The target is bacterial peptide deformylase.

Target sequence: MDRKPLQLRYYGDPTLRRKADAVETVDPETRRIIEAMFDCMYRERGIGLAAPQVGIARRIFVVDVEGEGGERTKLALVNPEIKEKRGSVTGEEGCLSIPGIHEDVKRHAEVVFEGLNERGERVLVPAQGLLARALQHELDHLDGILFIDRLSAIRRKLLEPKLARMQARDDREPEPSPSATPSF

Starting minibinder sequence: MVEISFRLGGRRVRLDRELPGVSPDSAPRELFEAVEALLGGRPQALRRVGRRYLVVFSRAPRRRVARTIRAALREAGEPDEDLDVDAIVVRIR

A model of the two together, with the target as the first chain:
Amino acid sequence: MDRKPLQLRYYGDPTLRRKADAVETVDPETRRIIEAMFDCMYRERGIGLAAPQVGIARRIFVVDVEGEGGERTKLALVNPEIKEKRGSVTGEEGCLSIPGIHEDVKRHAEVVFEGLNERGERVLVPAQGLLARALQHELDHLDGILFIDRLSAIRRKLLEPKLARMQARDDREPEPSPSATPSF
Amino acid sequence: MVEISFRLGGRRVRLDRELPGVSPDSAPRELFEAVEALLGGRPQALRRVGRRYLVVFSRAPRRRVARTIRAALREAGEPDEDLDVDAIVVRIR
Repeated sequence: MDRKPLQLRYYGDPTLRRKADAVETVDPETRRIIEAMFDCMYRERGIGLAAPQVGIARRIFVVDVEGEGGERTKLALVNPEIKEKRGSVTGEEGCLSIPGIHEDVKRHAEVVFEGLNERGERVLVPAQGLLARALQHELDHLDGILFIDRLSAIRRKLLEPKLARMQARDDREPEPSPSATPSF
Repeated sequence: MVEISFRLGGRRVRLDRELPGVSPDSAPRELFEAVEALLGGRPQALRRVGRRYLVVFSRAPRRRVARTIRAALREAGEPDEDLDVDAIVVRIR
């Protein structure tokens, strides 16, 4: 039986602000969710997606990131944690759930994540560059944190009229097509 | 002491290496640095298998890793056969 494709949730949806629940076991349903999340991420032309962005309050995210050397990292993490973090770097982020907004965000430059993969195996994943940024961005979603929360007070204030319009029209107007630029 | 295990021509071969300052209690970053120094390529991930780690590489470092291991095999007097880079396991003791 075909499952309905997962649908992206947009700014103003309360699911984006909830702290996601830990997954007790990586079972077949969890694997099906992961597969559907990758499908949604690719359809929306993103490089990362967290389960709350598709209305699922579970600690799962997926990424598919190509680094500066052309090295591709495609992975899913369940119950992810940062085990190490070092340094600081500022760079541009966008979010599939907040279309049309891109802002510079400060993140740790290097991280090591730990979590379970889609087979339930514990993995350690070192990251830097765009991958490190993407992993940290997706982890925030699991805690109900959006990248706009990490902007300066001035930048956040300047965005408020646009954010208010997104929130006010969610039920009455069709959302614009997703950006052609990859987002987290 | 680091134990490296990998597959050559369908059989499993073990090599031991001394890496001072690395222990089973080392921080994750130290673990990745040690494995990179030992194998000649940075792991994309380490998969935990009991007390051991299966080393996962992306495509870019694979030739360097193969070259590094073949050099160690020659030093140890082992036959030079097909090396399976996807079957490399390390254990830190």

Every structure and binding effect described here is a computational prediction, not a measurement.

## Candidate 1: A45G

Q: How would you summarise the effect of A45G on binding?

A: Greatly reduced predicted binding. Ala45, in binder strand 3, lightly touches target Leu124, Val125 and Pro126. With glycine, no reliable complex emerges, perhaps because its flexibility unsettles the strand.

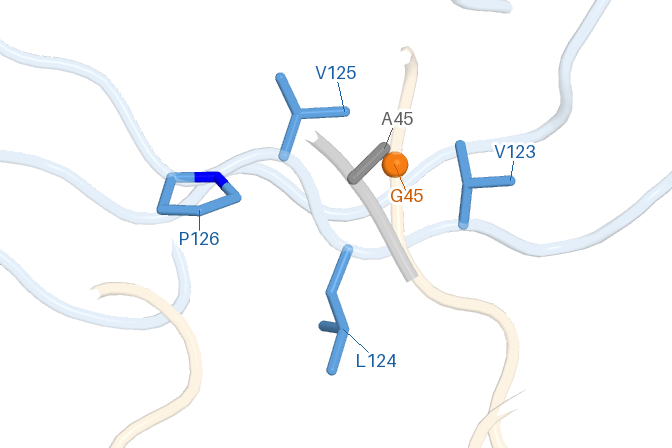
A45G beside target Val123 to Pro126, with the old side chain gray, the new one orange and target residues blue. These views use one predicted model apiece and draw its polar contacts as dashes; the discussion ignores those that don't recur across predictions.

## Candidate 2: Y53W

Q: Does Y53W help, hurt or make no difference?

A: It is predicted to help. In binder strand 4, Tyr53 only grazes target Leu124, whereas tryptophan packs against it. The larger ring probably covers this hydrophobic side chain better. Trp53 joins the baseline.

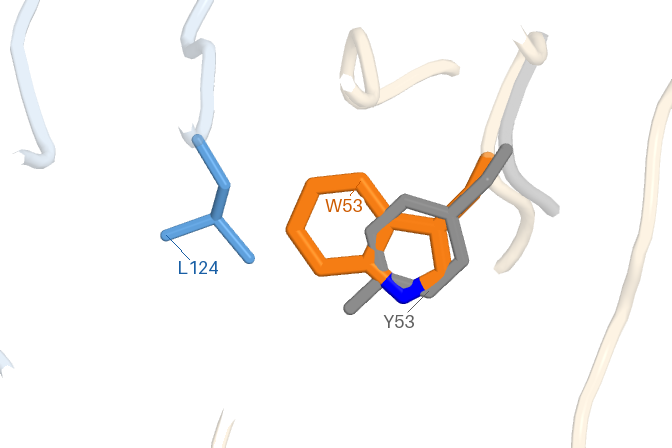
Y53W beside target Leu124.

## Candidate 3: A45R+W53Y

Q: Is A45R+W53Y worse at binding than the baseline?

A: Yes, it is predicted to be far worse. Binder Ala45 and Trp53 both met target Leu124, and the variant cannot be placed with confidence. Arginine may crowd the strand while tyrosine gives up packing, but their shares of the loss are unknown.

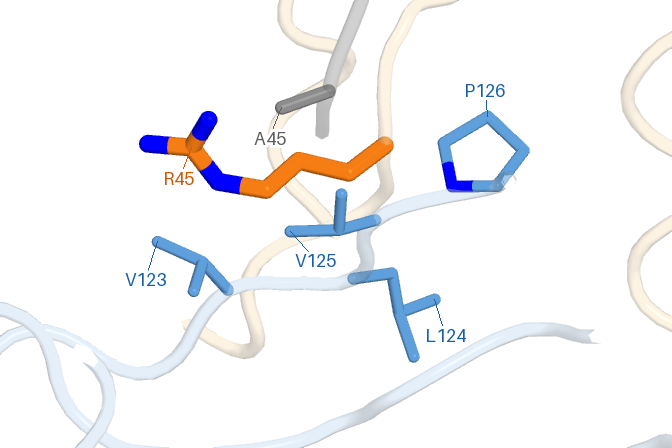
A45R laid onto the earlier pose, beside target Val123 to Pro126.

## Candidate 4: F32Q+A45S

Q: What does F32Q+A45S do to affinity?

A: It sharply reduces predicted affinity. Phe32, in binder helix 1, rested on target Leu124 and Pro126, with binder Ala45 nearby. The variant has no dependable bound structure. Polar groups may suit this hydrophobic patch poorly, though neither substitution can be blamed alone.

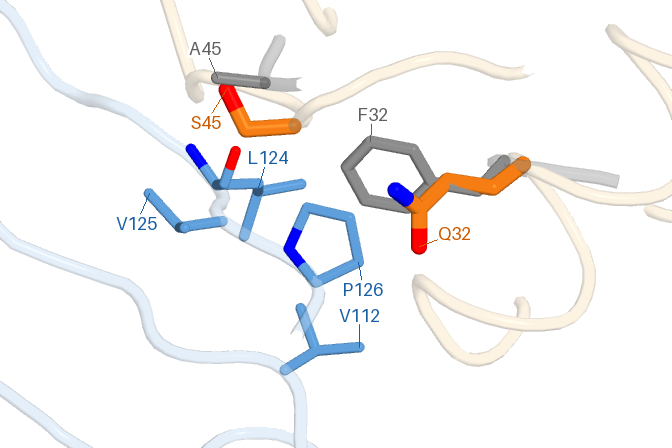
F32Q+A45S laid onto the earlier pose, beside target Val112 and Leu124 to Pro126.

## Candidate 5: P28A+W53F

Q: Would P28A+W53F outcompete the baseline for the target?

A: No, it is expected to lose heavily. Pro28, in binder helix 1, packed against target Glu84 and Val112. Alanine keeps the Val112 contact and makes a backbone hydrogen bond to Glu84. Binder Phe53 still meets target Leu124, but binder Gln44 loses its hydrogen bonds to target Arg72 and Thr73. The smaller side chains may together shift how the binder sits.

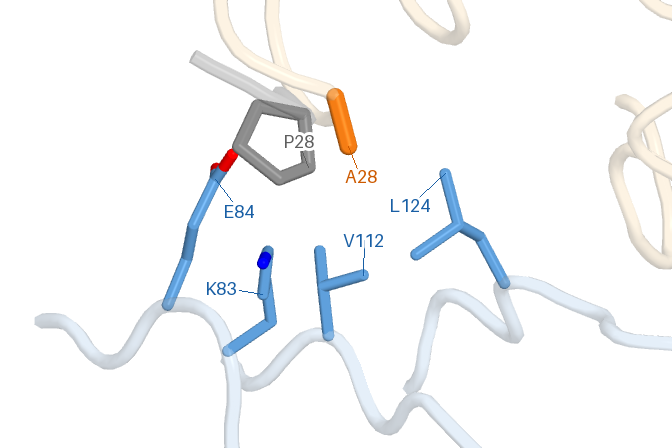
P28A beside target Lys83, Glu84, Val112 and Leu124.

## Candidate 6: A45G with Trp53 present

Q: Would you expect A45G to loosen the current baseline's hold?

A: Yes, the modelled hold loosens greatly. Binder Gly45 brushes target Leu124 and Pro126 but no longer Val125. Binder Arg29 loses a salt bridge to target Glu84, and binder Gln44 its hydrogen bond to target Thr73. Alanine may therefore help position contacts well beyond its own.

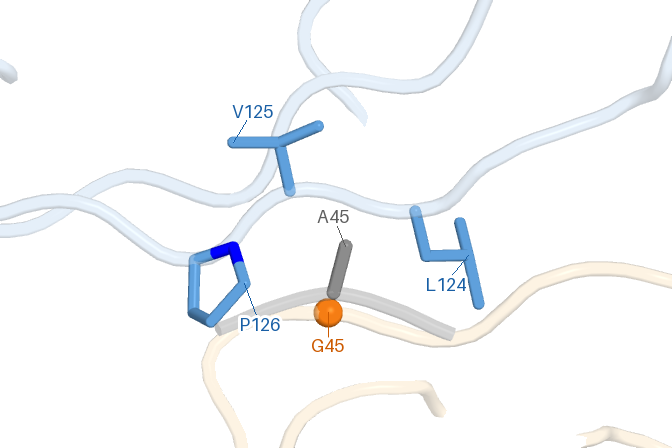
A45G beside target Leu124, Val125 and Pro126.

## Candidate 7: V13R+R52A

Q: In brief, what is the binding consequence of V13R+R52A?

A: Enhanced predicted binding. Neither position 13 in binder strand 2 nor position 52 in strand 4 steadily touches the target, before or after, so contacts do not explain the gain. Both substitutions enter the baseline, with their separate effects unknown.

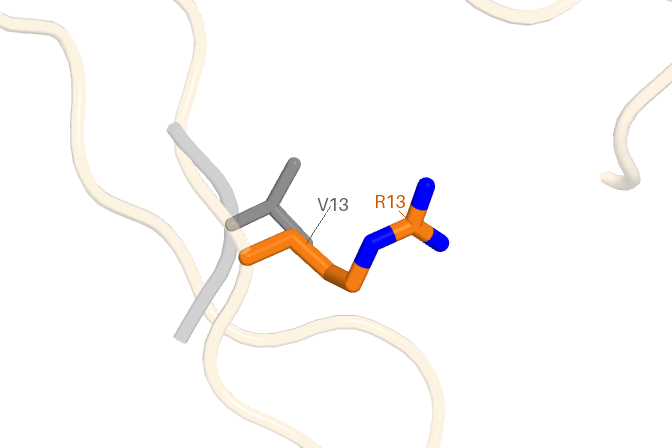
V13R with the old binder laid onto the new pose and no target residue close enough to draw.

## Candidate 8: L46P

Q: How does L46P rate: helpful, harmful or neutral?

A: Very harmful to predicted binding. Leu46, in binder strand 3, packs against target Leu124, and their backbones share a hydrogen bond. Proline leaves no credible bound arrangement. It lacks a backbone NH and fits strands poorly, so it probably breaks this pairing.

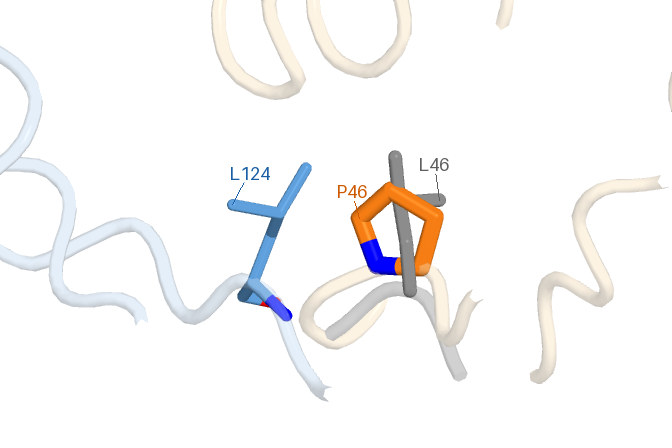
L46P laid onto the earlier pose, beside target Leu124.

## Candidate 9: Q44R

Q: Does Q44R bind less well than the baseline?

A: Yes, its computed binding is worse. Gln44, in binder strand 3, hydrogen-bonds to target Thr73 and the backbone of target Arg72. Arginine loses these bonds and merely skims target Lys74, Val125 and Pro126. New packing between binder Arg29 and target Arg86 apparently cannot compensate.

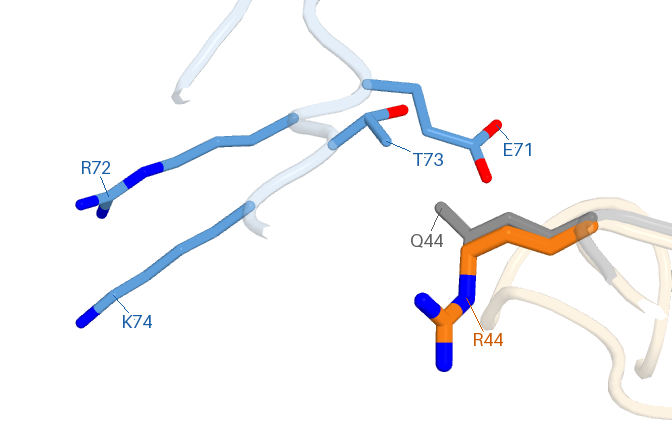
Q44R beside target Glu71 to Lys74.

## Candidate 10: F32W

Q: A basic question: what happens to affinity with F32W?

A: Predicted affinity falls steeply. Binder Phe32 lies against target Val112, Leu124 and Pro126. Tryptophan keeps the latter two but trades Val112 for Val125. The bulkier ring may fit this patch less well, despite remaining hydrophobic.

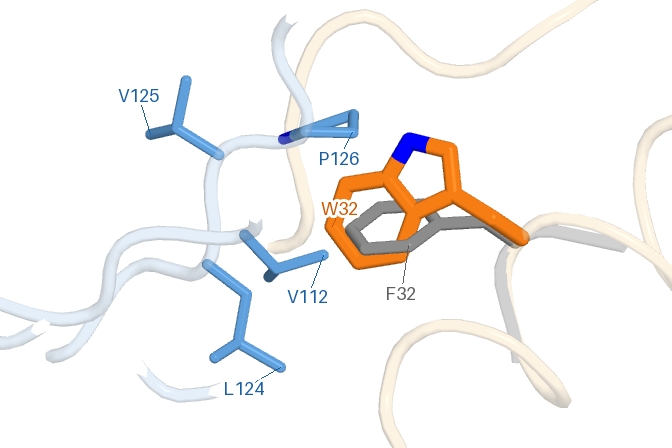
F32W beside target Val112 and Leu124 to Pro126.

## Candidate 11: R48V

Q: Would R48V beat the baseline in a contest for the target?

A: No, it is predicted to lose by a wide margin. In binder strand 3, valine keeps Arg48's backbone hydrogen bond and packing with target Arg122, and removes a close pairing of positive charges. These contacts do not account for the loss.

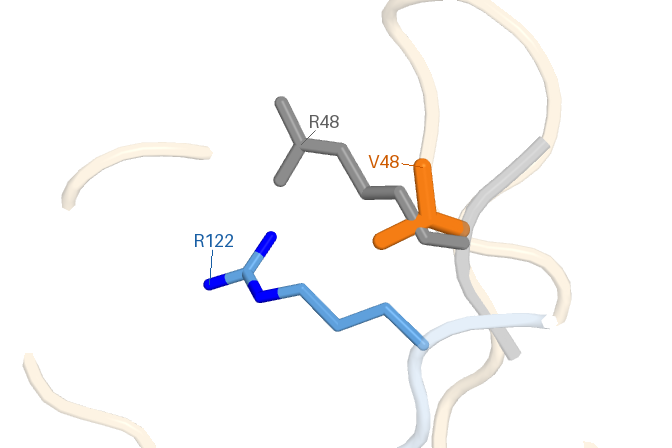
R48V beside target Arg122.

## Candidate 12: R29E+R48K

Q: Should R29E+R48K loosen the binder's grip?

A: Yes, the predicted grip is much weaker. In binder helix 1, Glu29 keeps a backbone hydrogen bond to target Glu84, but replaces Arg29's salt bridge with neighbouring negative charges. Binder Lys48 preserves Arg48's contacts with target Arg122. The charge reversal is a plausible cause, but it is not tested alone.

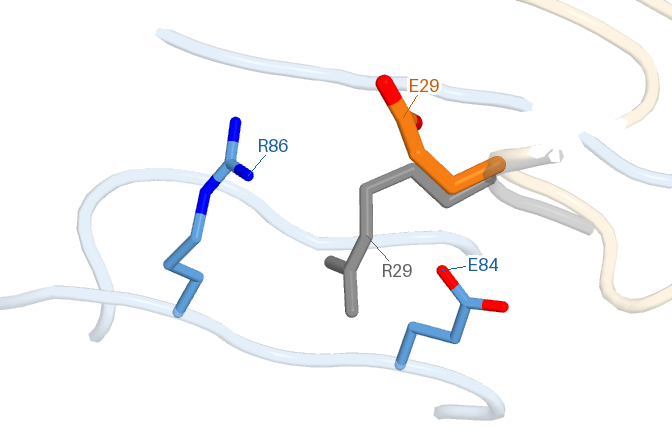
R29E beside target Glu84 and Arg86.

## Candidate 13: Q44E

Q: How would you sum up binding after Q44E?

A: Strongly reduced, by prediction. Binder Glu44 loses the hydrogen bonds to target Arg72 and Thr73, leaving faint contact with Thr73, Val125 and Pro126. Glutamate is about glutamine's size, but its charged side chain cannot donate a hydrogen bond, which suggests the neutral amide matters.

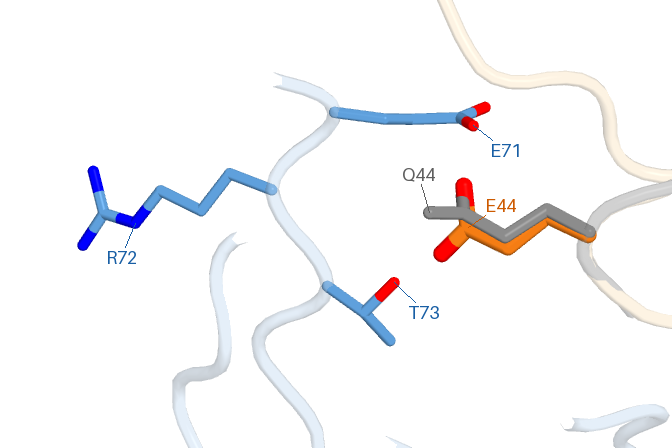
Q44E beside target Glu71, Arg72 and Thr73.

## Candidate 14: R47V

Q: Is R47V a help, a hindrance or neutral?

A: A predicted help. Arg47, in binder strand 3, formed a salt bridge with target Glu121 and packed against Val123, but lay near the target's positive Arg119. Valine packs against both Glu121 and Val123. Relief of repulsion and valine's preference for strands may outweigh the lost bridge. Val47 joins the baseline.

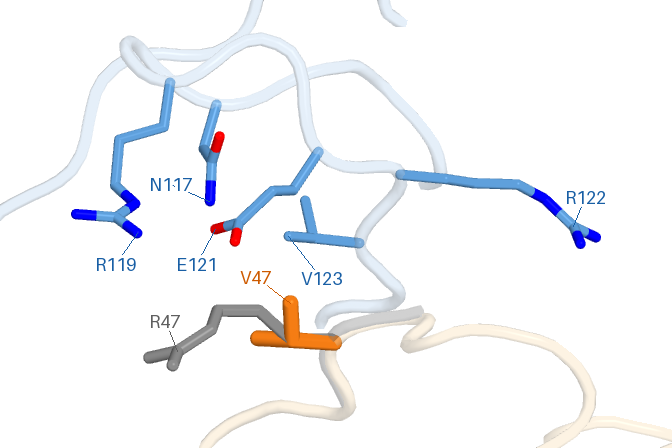
R47V beside target Arg119, Glu121 and Val123.

## Candidate 15: R48L

Q: Is R48L a poorer binder than the baseline?

A: No, their predicted binding is comparable. Binder Leu48 retains the backbone hydrogen bond and packing with target Arg122, so a positive charge seems dispensable. Leucine's longer reach may explain why it fares better than valine, although the baseline has also changed at position 47. Arg48 stays.

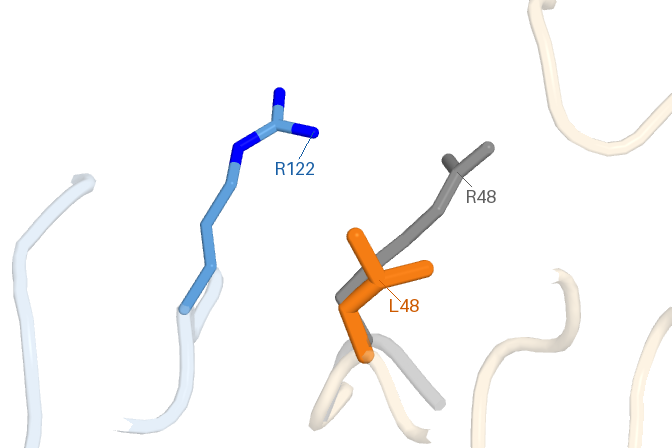
R48L beside target Arg122.

## Candidate 16: A27S+Q44L

Q: What does A27S+Q44L do to affinity for the target?

A: It lowers computed affinity. Position 27, in a binder loop, grazes target Glu84 as either alanine or serine. Binder Leu44 rests against target Thr73 but loses glutamine's hydrogen bonds. That echoes the other Gln44 substitutions, though Ser27 may contribute.

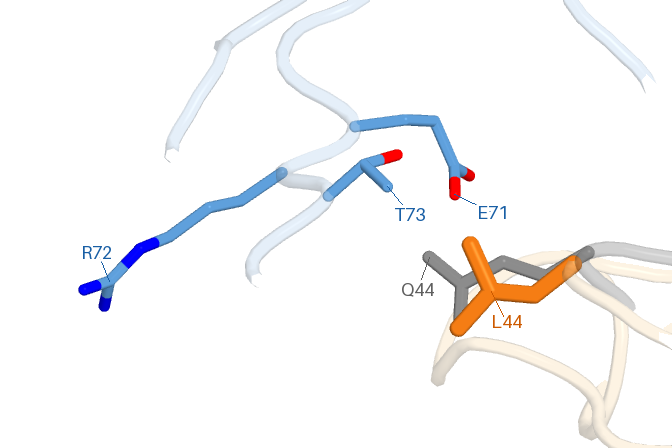
Q44L beside target Glu71, Arg72 and Thr73.

## What the target wants

The best design carries V13R+R47V+R52A+Y53W. It is predicted to bind far better than the start, and its interface is modelled with confidence.

Final sequence: MVEISFRLGGRRRRLDRELPGVSPDSAPRELFEAVEALLGGRPQALVRVGRAWLVVFSRAPRRRVARTIRAALREAGEPDEDLDVDAIVVRIR

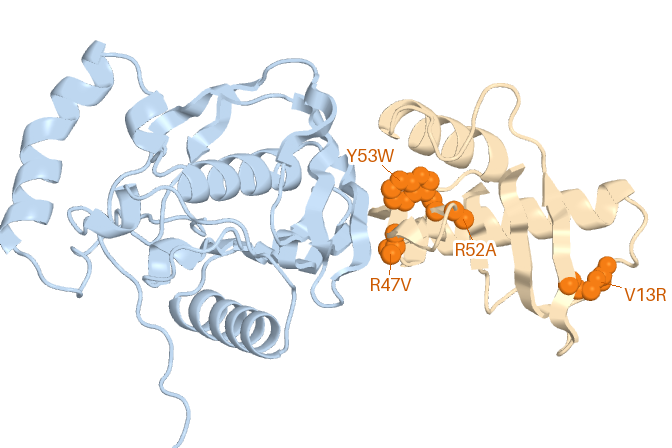
The whole final complex, with the target pale blue, the binder pale orange and side chains that differ from the start as orange spheres.

The predictions favor a binder strand that pairs with the target's, through backbone hydrogen bonds from binder Leu46 to target Leu124 and binder Arg48 to target Arg122. Along that strand, they favor alanine at 45, valine at 47, and arginine or leucine at 48.

Around it, they favor well-fitted hydrophobic packing: binder Pro28 and Phe32 against target Val112 and Leu124, and binder Trp53 against target Arg122 and Leu124. Polar contacts complete the site. Binder Gln44 hydrogen-bonds to target Arg72 and Thr73, binder Arg29 forms a salt bridge with target Glu84, and binder Ser58, never varied, hydrogen-bonds to target Glu71. Binder Arg13 and Ala52 are favored as a pair without steady target contact.

The predictions argue against glycine at binder position 45, proline at 46, valine at 48, tryptophan at 32 and replacing Gln44. On the weaker evidence of combined substitutions, they also discourage polar side chains at 32 or 45 and a negative charge at 29.